Nanobody edits against a bacterial DNA-binding protein

The nanobody covered a largely helical surface of a bacterial DNA-binding protein, where exposed hydrophobic and aromatic side chains lay among charged residues and adjoining loops. All structures and binding outcomes here were computed, and none was measured.

Target sequence: MVDVGKQIDYWRTGGDEDFAAAESLLEKDHLRHSLFFMHLAIEKMLKAHVTRQTRDVPPRIHNLIRLAEIAKLKLDEERKEFLREFGAYQLEGRYPDFVQVPVESGLARDEMSRAGEMLIWLKKQL

Starting nanobody: QVQLQESGGGLVQPGGSLRLSCAASGSSIRSSVVGWYRQAPGKQREPVAISYAPSRTSYAEPVKGRFTISRDNAQNKVYLQMNSLKPEDTAVYYCWLFDLDSERQSWGQGTQVTVSS

Predicted structure:
């Protein structure tokens, strides 16, 4: 029997910790890794929602749209597009064999603002 | 099975322009990261432009301001507009796609771009 409350707290806390890490990485100009941790924060927060909805351990996937679907979240088109776009940032830390172009600070700072807004909203929906 | 077909390469004078096209099948570019890489003779393949989303793009420093990546989601095509071409841009250009659903990458066969007098 899964302790649903503890699992929700595990994922939510992990998401908050990863977002704090993304903020620190941005401050130190580690832009690619900041984007990766922004993605990971959103992924973990979505897994908290999956746990609440299914009362079970979430699947081991990284697809943000798929996690939102499993969680049965009601998303407007803007939030769906956000999840599609942020799903791309898993590349910045999961696939080290990809040769990558530099990320610009303005892009990373804009994405930090967007990720923060989305995380606040996701937490309020728990 | 994902297939990527590039077109639009060729010979062009310095300062000229070319537009590369990549037709994708077997995967939707809307749910993918897409991009262009290039490989010059005797060099390693290097990224040129990456589109994480229609408005979220990154460019290698030597091409910034001269090259533009874009998408046509309806036709499932990716483009690279190359302006102010230089001899240093001479390379085989490869379309690249990372399918976010399957977490698999795919490459095209490449198209030759030659910038020469």
């Amino acid at each position: 029997m899964v302790d649903v409350g503890k699992q929700i707290d595990y994922w939510r806390t992990g998401g908050d910790e990863d977002f704090a890490a993304a903020e620190s990485l941005l401050e130190k100009d580690h832009l690619r890794h900041s984007l990766f941790f922004m993605h990971l924060a959103i992924e973990k927060m979505l897994k908290a929602h999956v746990t609440r909805q299914t009362r079970d351990v979430p699947p081991r996937i990284h697809n943000l749209i798929r996690l939102a679907e499993i969680a049965k979240l009601k998303l407007d088109e803007e939030r769906k597009e956000f999840l599609r776009e942020f799903g791309a940032y898993q590349l910045e830390g999961r696939y080290p064999d990809f040769v990558q172009v530099p990320v610009e600070s303005g892009l990373a700072r804009d994405e930090m603002s967007r990720a923060g807004e989305m995380l606040i909203w996701l937490k309020k929906q728990l | 099975q994902v297939q990527l077909q590039e077109s639009g390469g060729g010979l062009v004078q310095p300062g000229g322009s070319l537009r590369l096209s990549c037709a994708a099948s077997g995967s939707s570019i809307r749910s993918s990261v897409v991009g262009w890489y290039r490989q010059a003779p005797g060099k390693q393949r290097e990224p040129v432009a990456i589109s994480y989303a229609p408005s979220r793009t990154s460019y290698a420093e030597p091409v910034k301001g001269r090259f533009t990546i874009s998408r046509d989601n309806a036709q499932n095509k990716v483009y690279l507009q190359m302006n102010s071409l230089k001899p240093e841009d001479t390379a085989v250009y490869y379309c690249w796609l990372f399918d976010l659903d399957s977490e698999r990458q795919s490459w095209g066969q490449g198209t030759q771009v030659t910038v020469s007098s």

Numbering ran sequentially along each chain, without an antibody scheme. At the start, the binder's CDR1 and CDR3 lay against target A88, L91, Y95 and F98. CDR2 reached toward target E92 and E111, and the framework met the target's V99 to E104 stretch. Each mutant carried one binder edit and was compared with the current lead, initially the starting nanobody.

Our model suggested that S58N, in CDR2, hindered recognition of the target. The serine had rested against target V101. The larger asparagine gave no reliable bound structure, so its contacts could not be read.

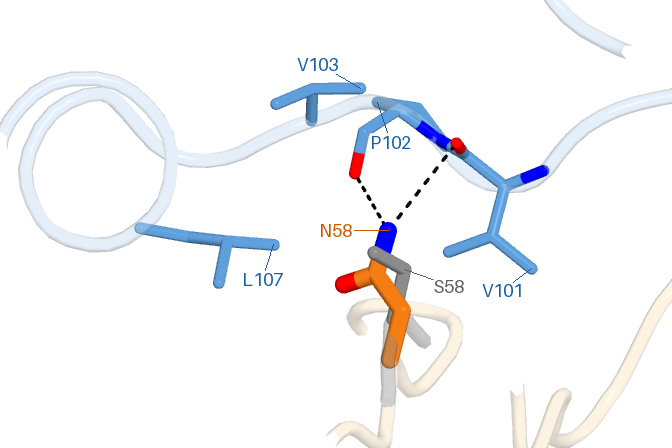
S58N near target V101, P102, V103 and L107, with the old side chain gray, the new one orange and target residues blue. Throughout, dashed lines are the polar contacts of just the one model drawn; the description keeps to bonds found in a majority of the models.

R56E, also in CDR2, was predicted to fall far short of the current lead. The arginine had formed a salt bridge with target E111, despite lying near target R114. The mutant could not be placed confidently, but reversing the charge probably turned attraction to E111 into repulsion.

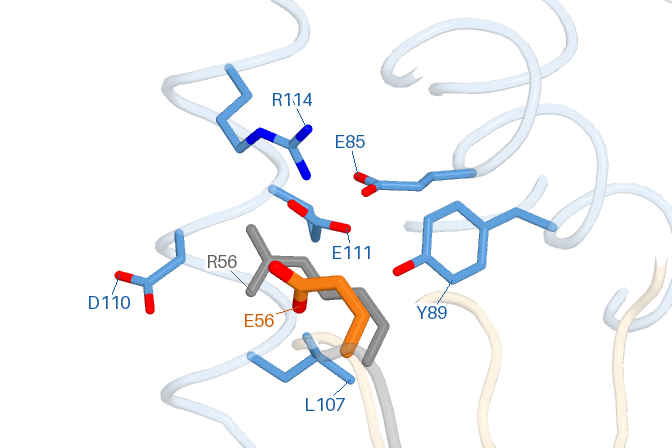
R56E near target E85, D110, E111 and R114.

With D101S in CDR3, expected binding stayed flat. The aspartate had hydrogen-bonded to target N63, which the serine only grazed. That bond apparently added little.

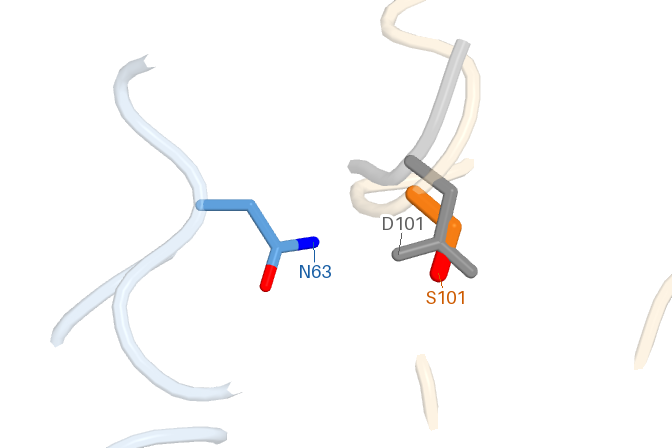
D101S beside target N63.

The model indicated that F98M, in CDR3, left recognition about unchanged. The binder's phenylalanine had contacted target L91, Y95 and F98. Methionine, flexible but still hydrophobic, kept the first two, suggesting that the ring was dispensable.

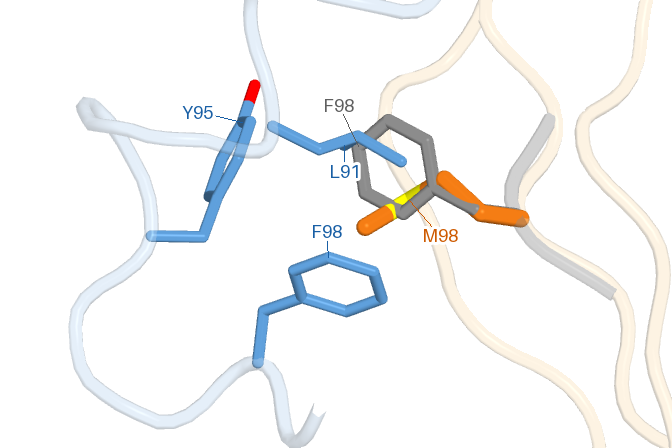
Binder F98M beside target L91, Y95 and F98.

V33T, in CDR1, was predicted to match the current lead. Valine had touched target A88 and L91, while threonine, similar in shape but bearing a hydroxyl, touched only L91.

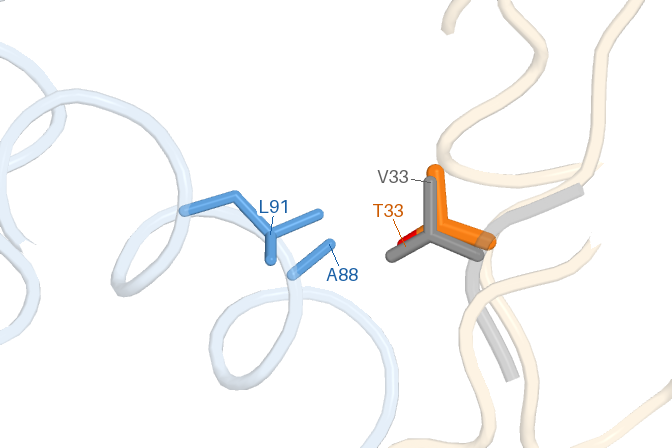
V33T beside target A88 and L91.

When D101L was applied, computed binding held steady. Leucine gave up the hydrogen bond and hardly reached target N63. This CDR3 position had now tolerated acidic, small polar and hydrophobic side chains.

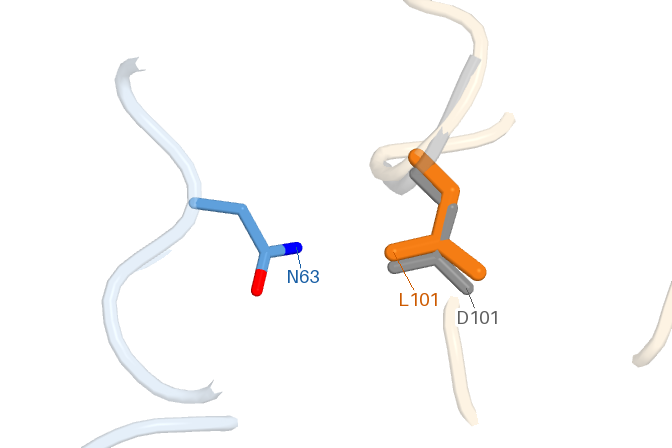
D101L beside target N63.

Our model suggested that E103T, in CDR3, weakened recognition. The glutamate had accepted a hydrogen bond from target Y95. The shorter, neutral threonine may have lacked the reach or charge to replace it, though no dependable structure emerged to check this.

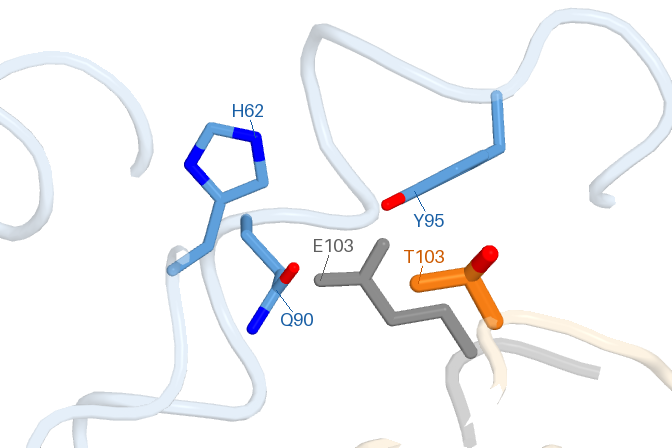
E103T near target H62, Q90 and Y95.

Q105E, in CDR3, came out level with the current lead in the prediction. Glutamine and glutamate both lay against target F98, and the added charge found no polar partner.

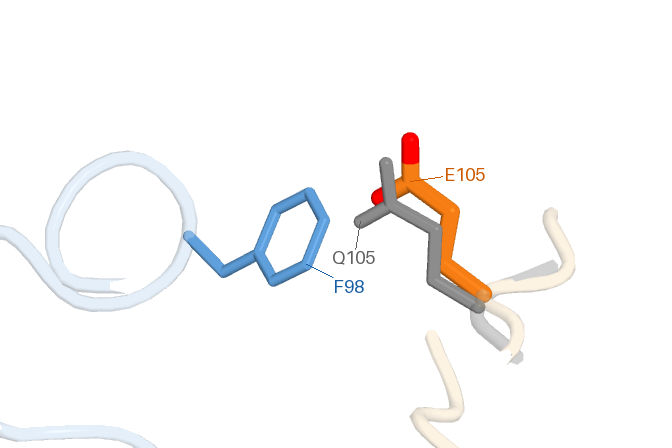
Q105E beside target F98.

With Y52R in CDR2, predicted binding rose sharply. Tyrosine had sat against target A88 and Y89 and hydrogen-bonded to target E92. Arginine kept that packing and formed a salt bridge with E92, probably a better match for the acid. Elsewhere, binder Y37 gained a hydrogen bond to the backbone of target F98, and binder R56 traded contact with target R114 for L107. This mutant became the current lead.

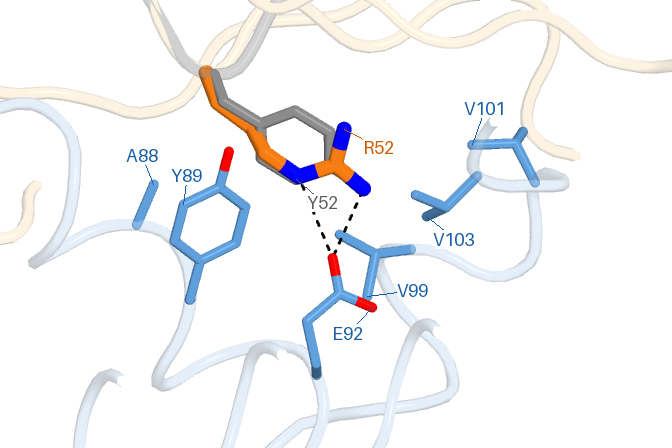
Y52R among target A88, Y89, E92, V101 and V103.

The model indicated that S58N, now on the Y52R background, impaired recognition. Asparagine kept the serine's contact with target V101 and added a hydrogen bond to the backbone of target P102, while binder R56 gained a salt bridge with target D110. These gains did not explain the decline.

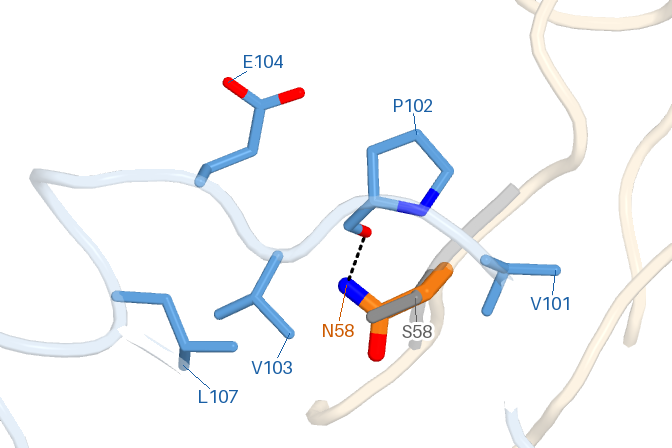
S58N near target V101, P102, V103 and E104.

V33M was predicted to underperform the current lead. Methionine kept valine's contact with target A88 but lost L91, and binder R52 came off A88. Binder L100 and D101 picked up target R84 without making up the difference. Since threonine had been tolerated, the longer side chain may have crowded this part of the helix.

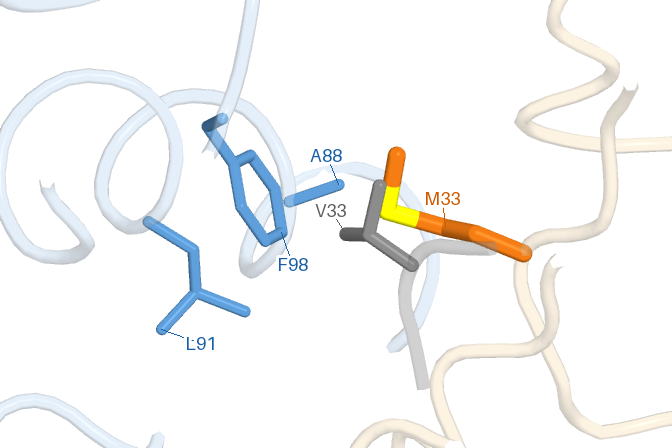
V33M near target A88, L91 and F98.

When R52K was applied, expected binding went down. Lysine preserved both the packing against target A88 and Y89 and the salt bridge with target E92. However, binder I50 lost target V101, binder L100 lost target A88, and binder R30 lost a salt bridge with target E81. Positive charge alone seemed insufficient, and arginine's broad, flat guanidinium group may have seated the binder better.

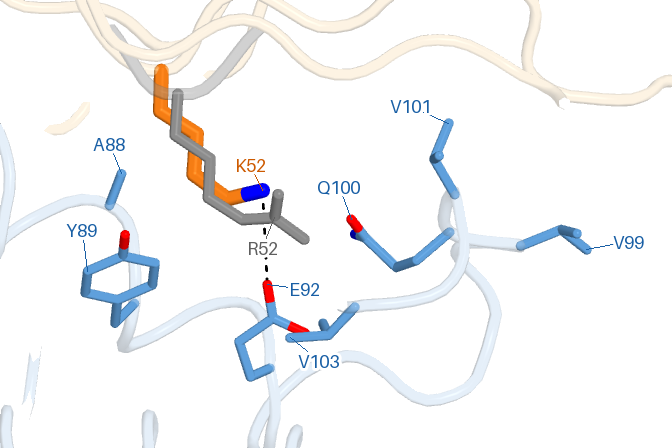
R52K among target A88, Y89, E92 and V101.

Our model suggested that I29L, in CDR1, had no real effect on recognition. Neither isomer made lasting contact with the target.

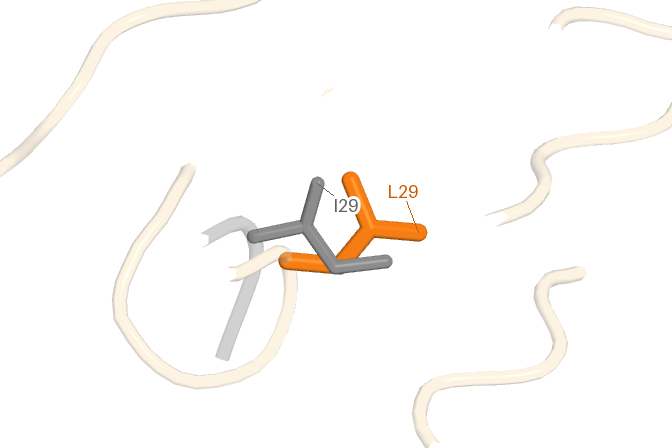
I29L, with no target residue close enough to be drawn.

F98S was predicted to perform about as well as the current lead. Serine gave up the phenylalanine's contacts with target L91, Y95 and F98, apart from brushing L91. Among other shifts, binder I50 met target F98 and binder R56 formed a salt bridge with target E85, which may have compensated. As with methionine, the ring appeared unnecessary.

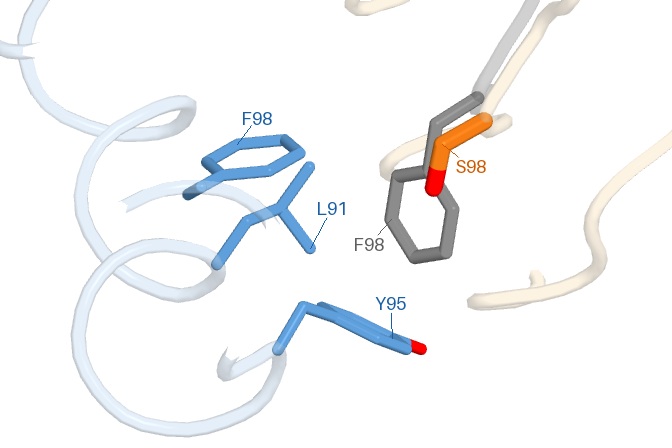
Binder F98S beside target L91, Y95 and F98.

With R52I, computed binding dropped steeply. Isoleucine still lay against target A88 and Y89 and added E85, but it had no polar group to offer target E92. Tyrosine, lysine and arginine had all engaged that acid, so leaving it unpartnered was the likely cost.

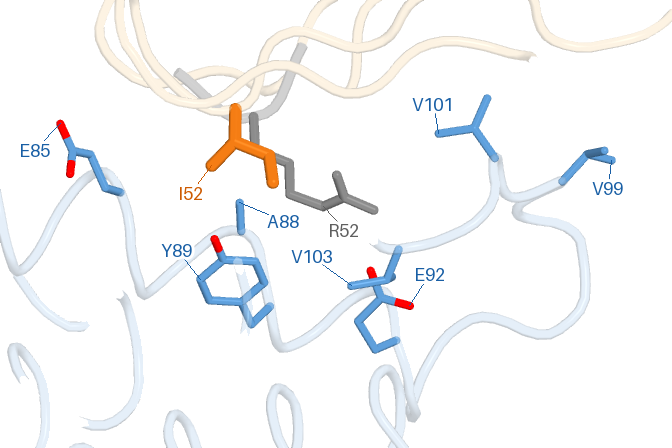
R52I among target E85, A88, Y89 and E92.

The model indicated that Q105E, this time alongside R52, enhanced recognition. Where glutamine had rested on target F98, glutamate hydrogen-bonded to target Y95. Binder P47 gained contact with target D97, binder I50 with target F98, and binder R52 bonded to the backbone of target V101. Losses included the bond from binder Y37 to the backbone of target F98 and the salt bridge from binder R30 to target E81. Because the same edit had been neutral earlier, its benefit appeared to depend on R52. This mutant became the current lead.

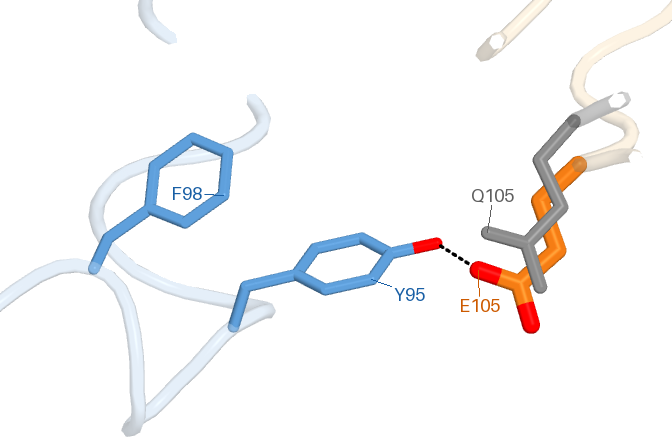
Q105E beside target Y95 and F98.

E105D was predicted to trail the current lead. Aspartate lost the hydrogen bond to target Y95 and lay against target F98, and the gains at binder P47, I50 and R52 were undone. With the charge unchanged, the side chain was probably one carbon too short.

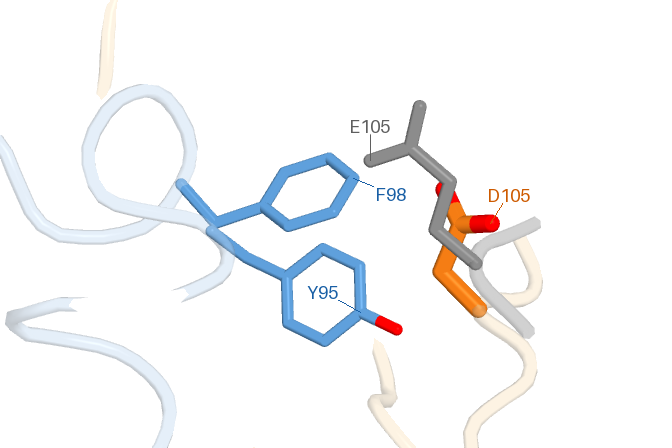
E105D beside target Y95 and F98.

The best design overall carried Y52R and Q105E. It had a confidently modelled interface and was predicted to bind far better than the starting nanobody.

Final nanobody: QVQLQESGGGLVQPGGSLRLSCAASGSSIRSSVVGWYRQAPGKQREPVAISRAPSRTSYAEPVKGRFTISRDNAQNKVYLQMNSLKPEDTAVYYCWLFDLDSERESWGQGTQVTVSS

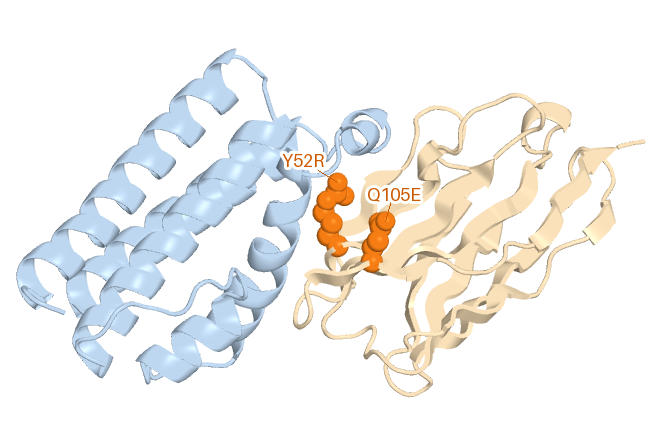
The whole final complex, with the target pale blue, the binder pale orange and the side chains changed by Y52R and Q105E as orange spheres.

The predictions favored long, charged side chains at a few binder positions. Position 52 did best with arginine, which lay across target A88 and Y89 and paired with E92. Lysine fell short there, and isoleucine far shorter. With R52 present, position 105 favored glutamate, long enough to reach target Y95, over glutamine or aspartate. Arginine was worth keeping at 56, facing target E85 and E111, as was glutamate at 103, which met target H62 in the final model. Each of those two preferences rested on one replacement without a reliable structure.

Compact residues were preferred at binder 33, against target A88 and L91, and at binder 58, against target V101. Binder positions 29, 98 and 101 tolerated every replacement tried. The predictions argued against an acid at 56, a purely hydrophobic residue facing target E92, shorter side chains at 103 or 105, and added bulk at 33 or 58.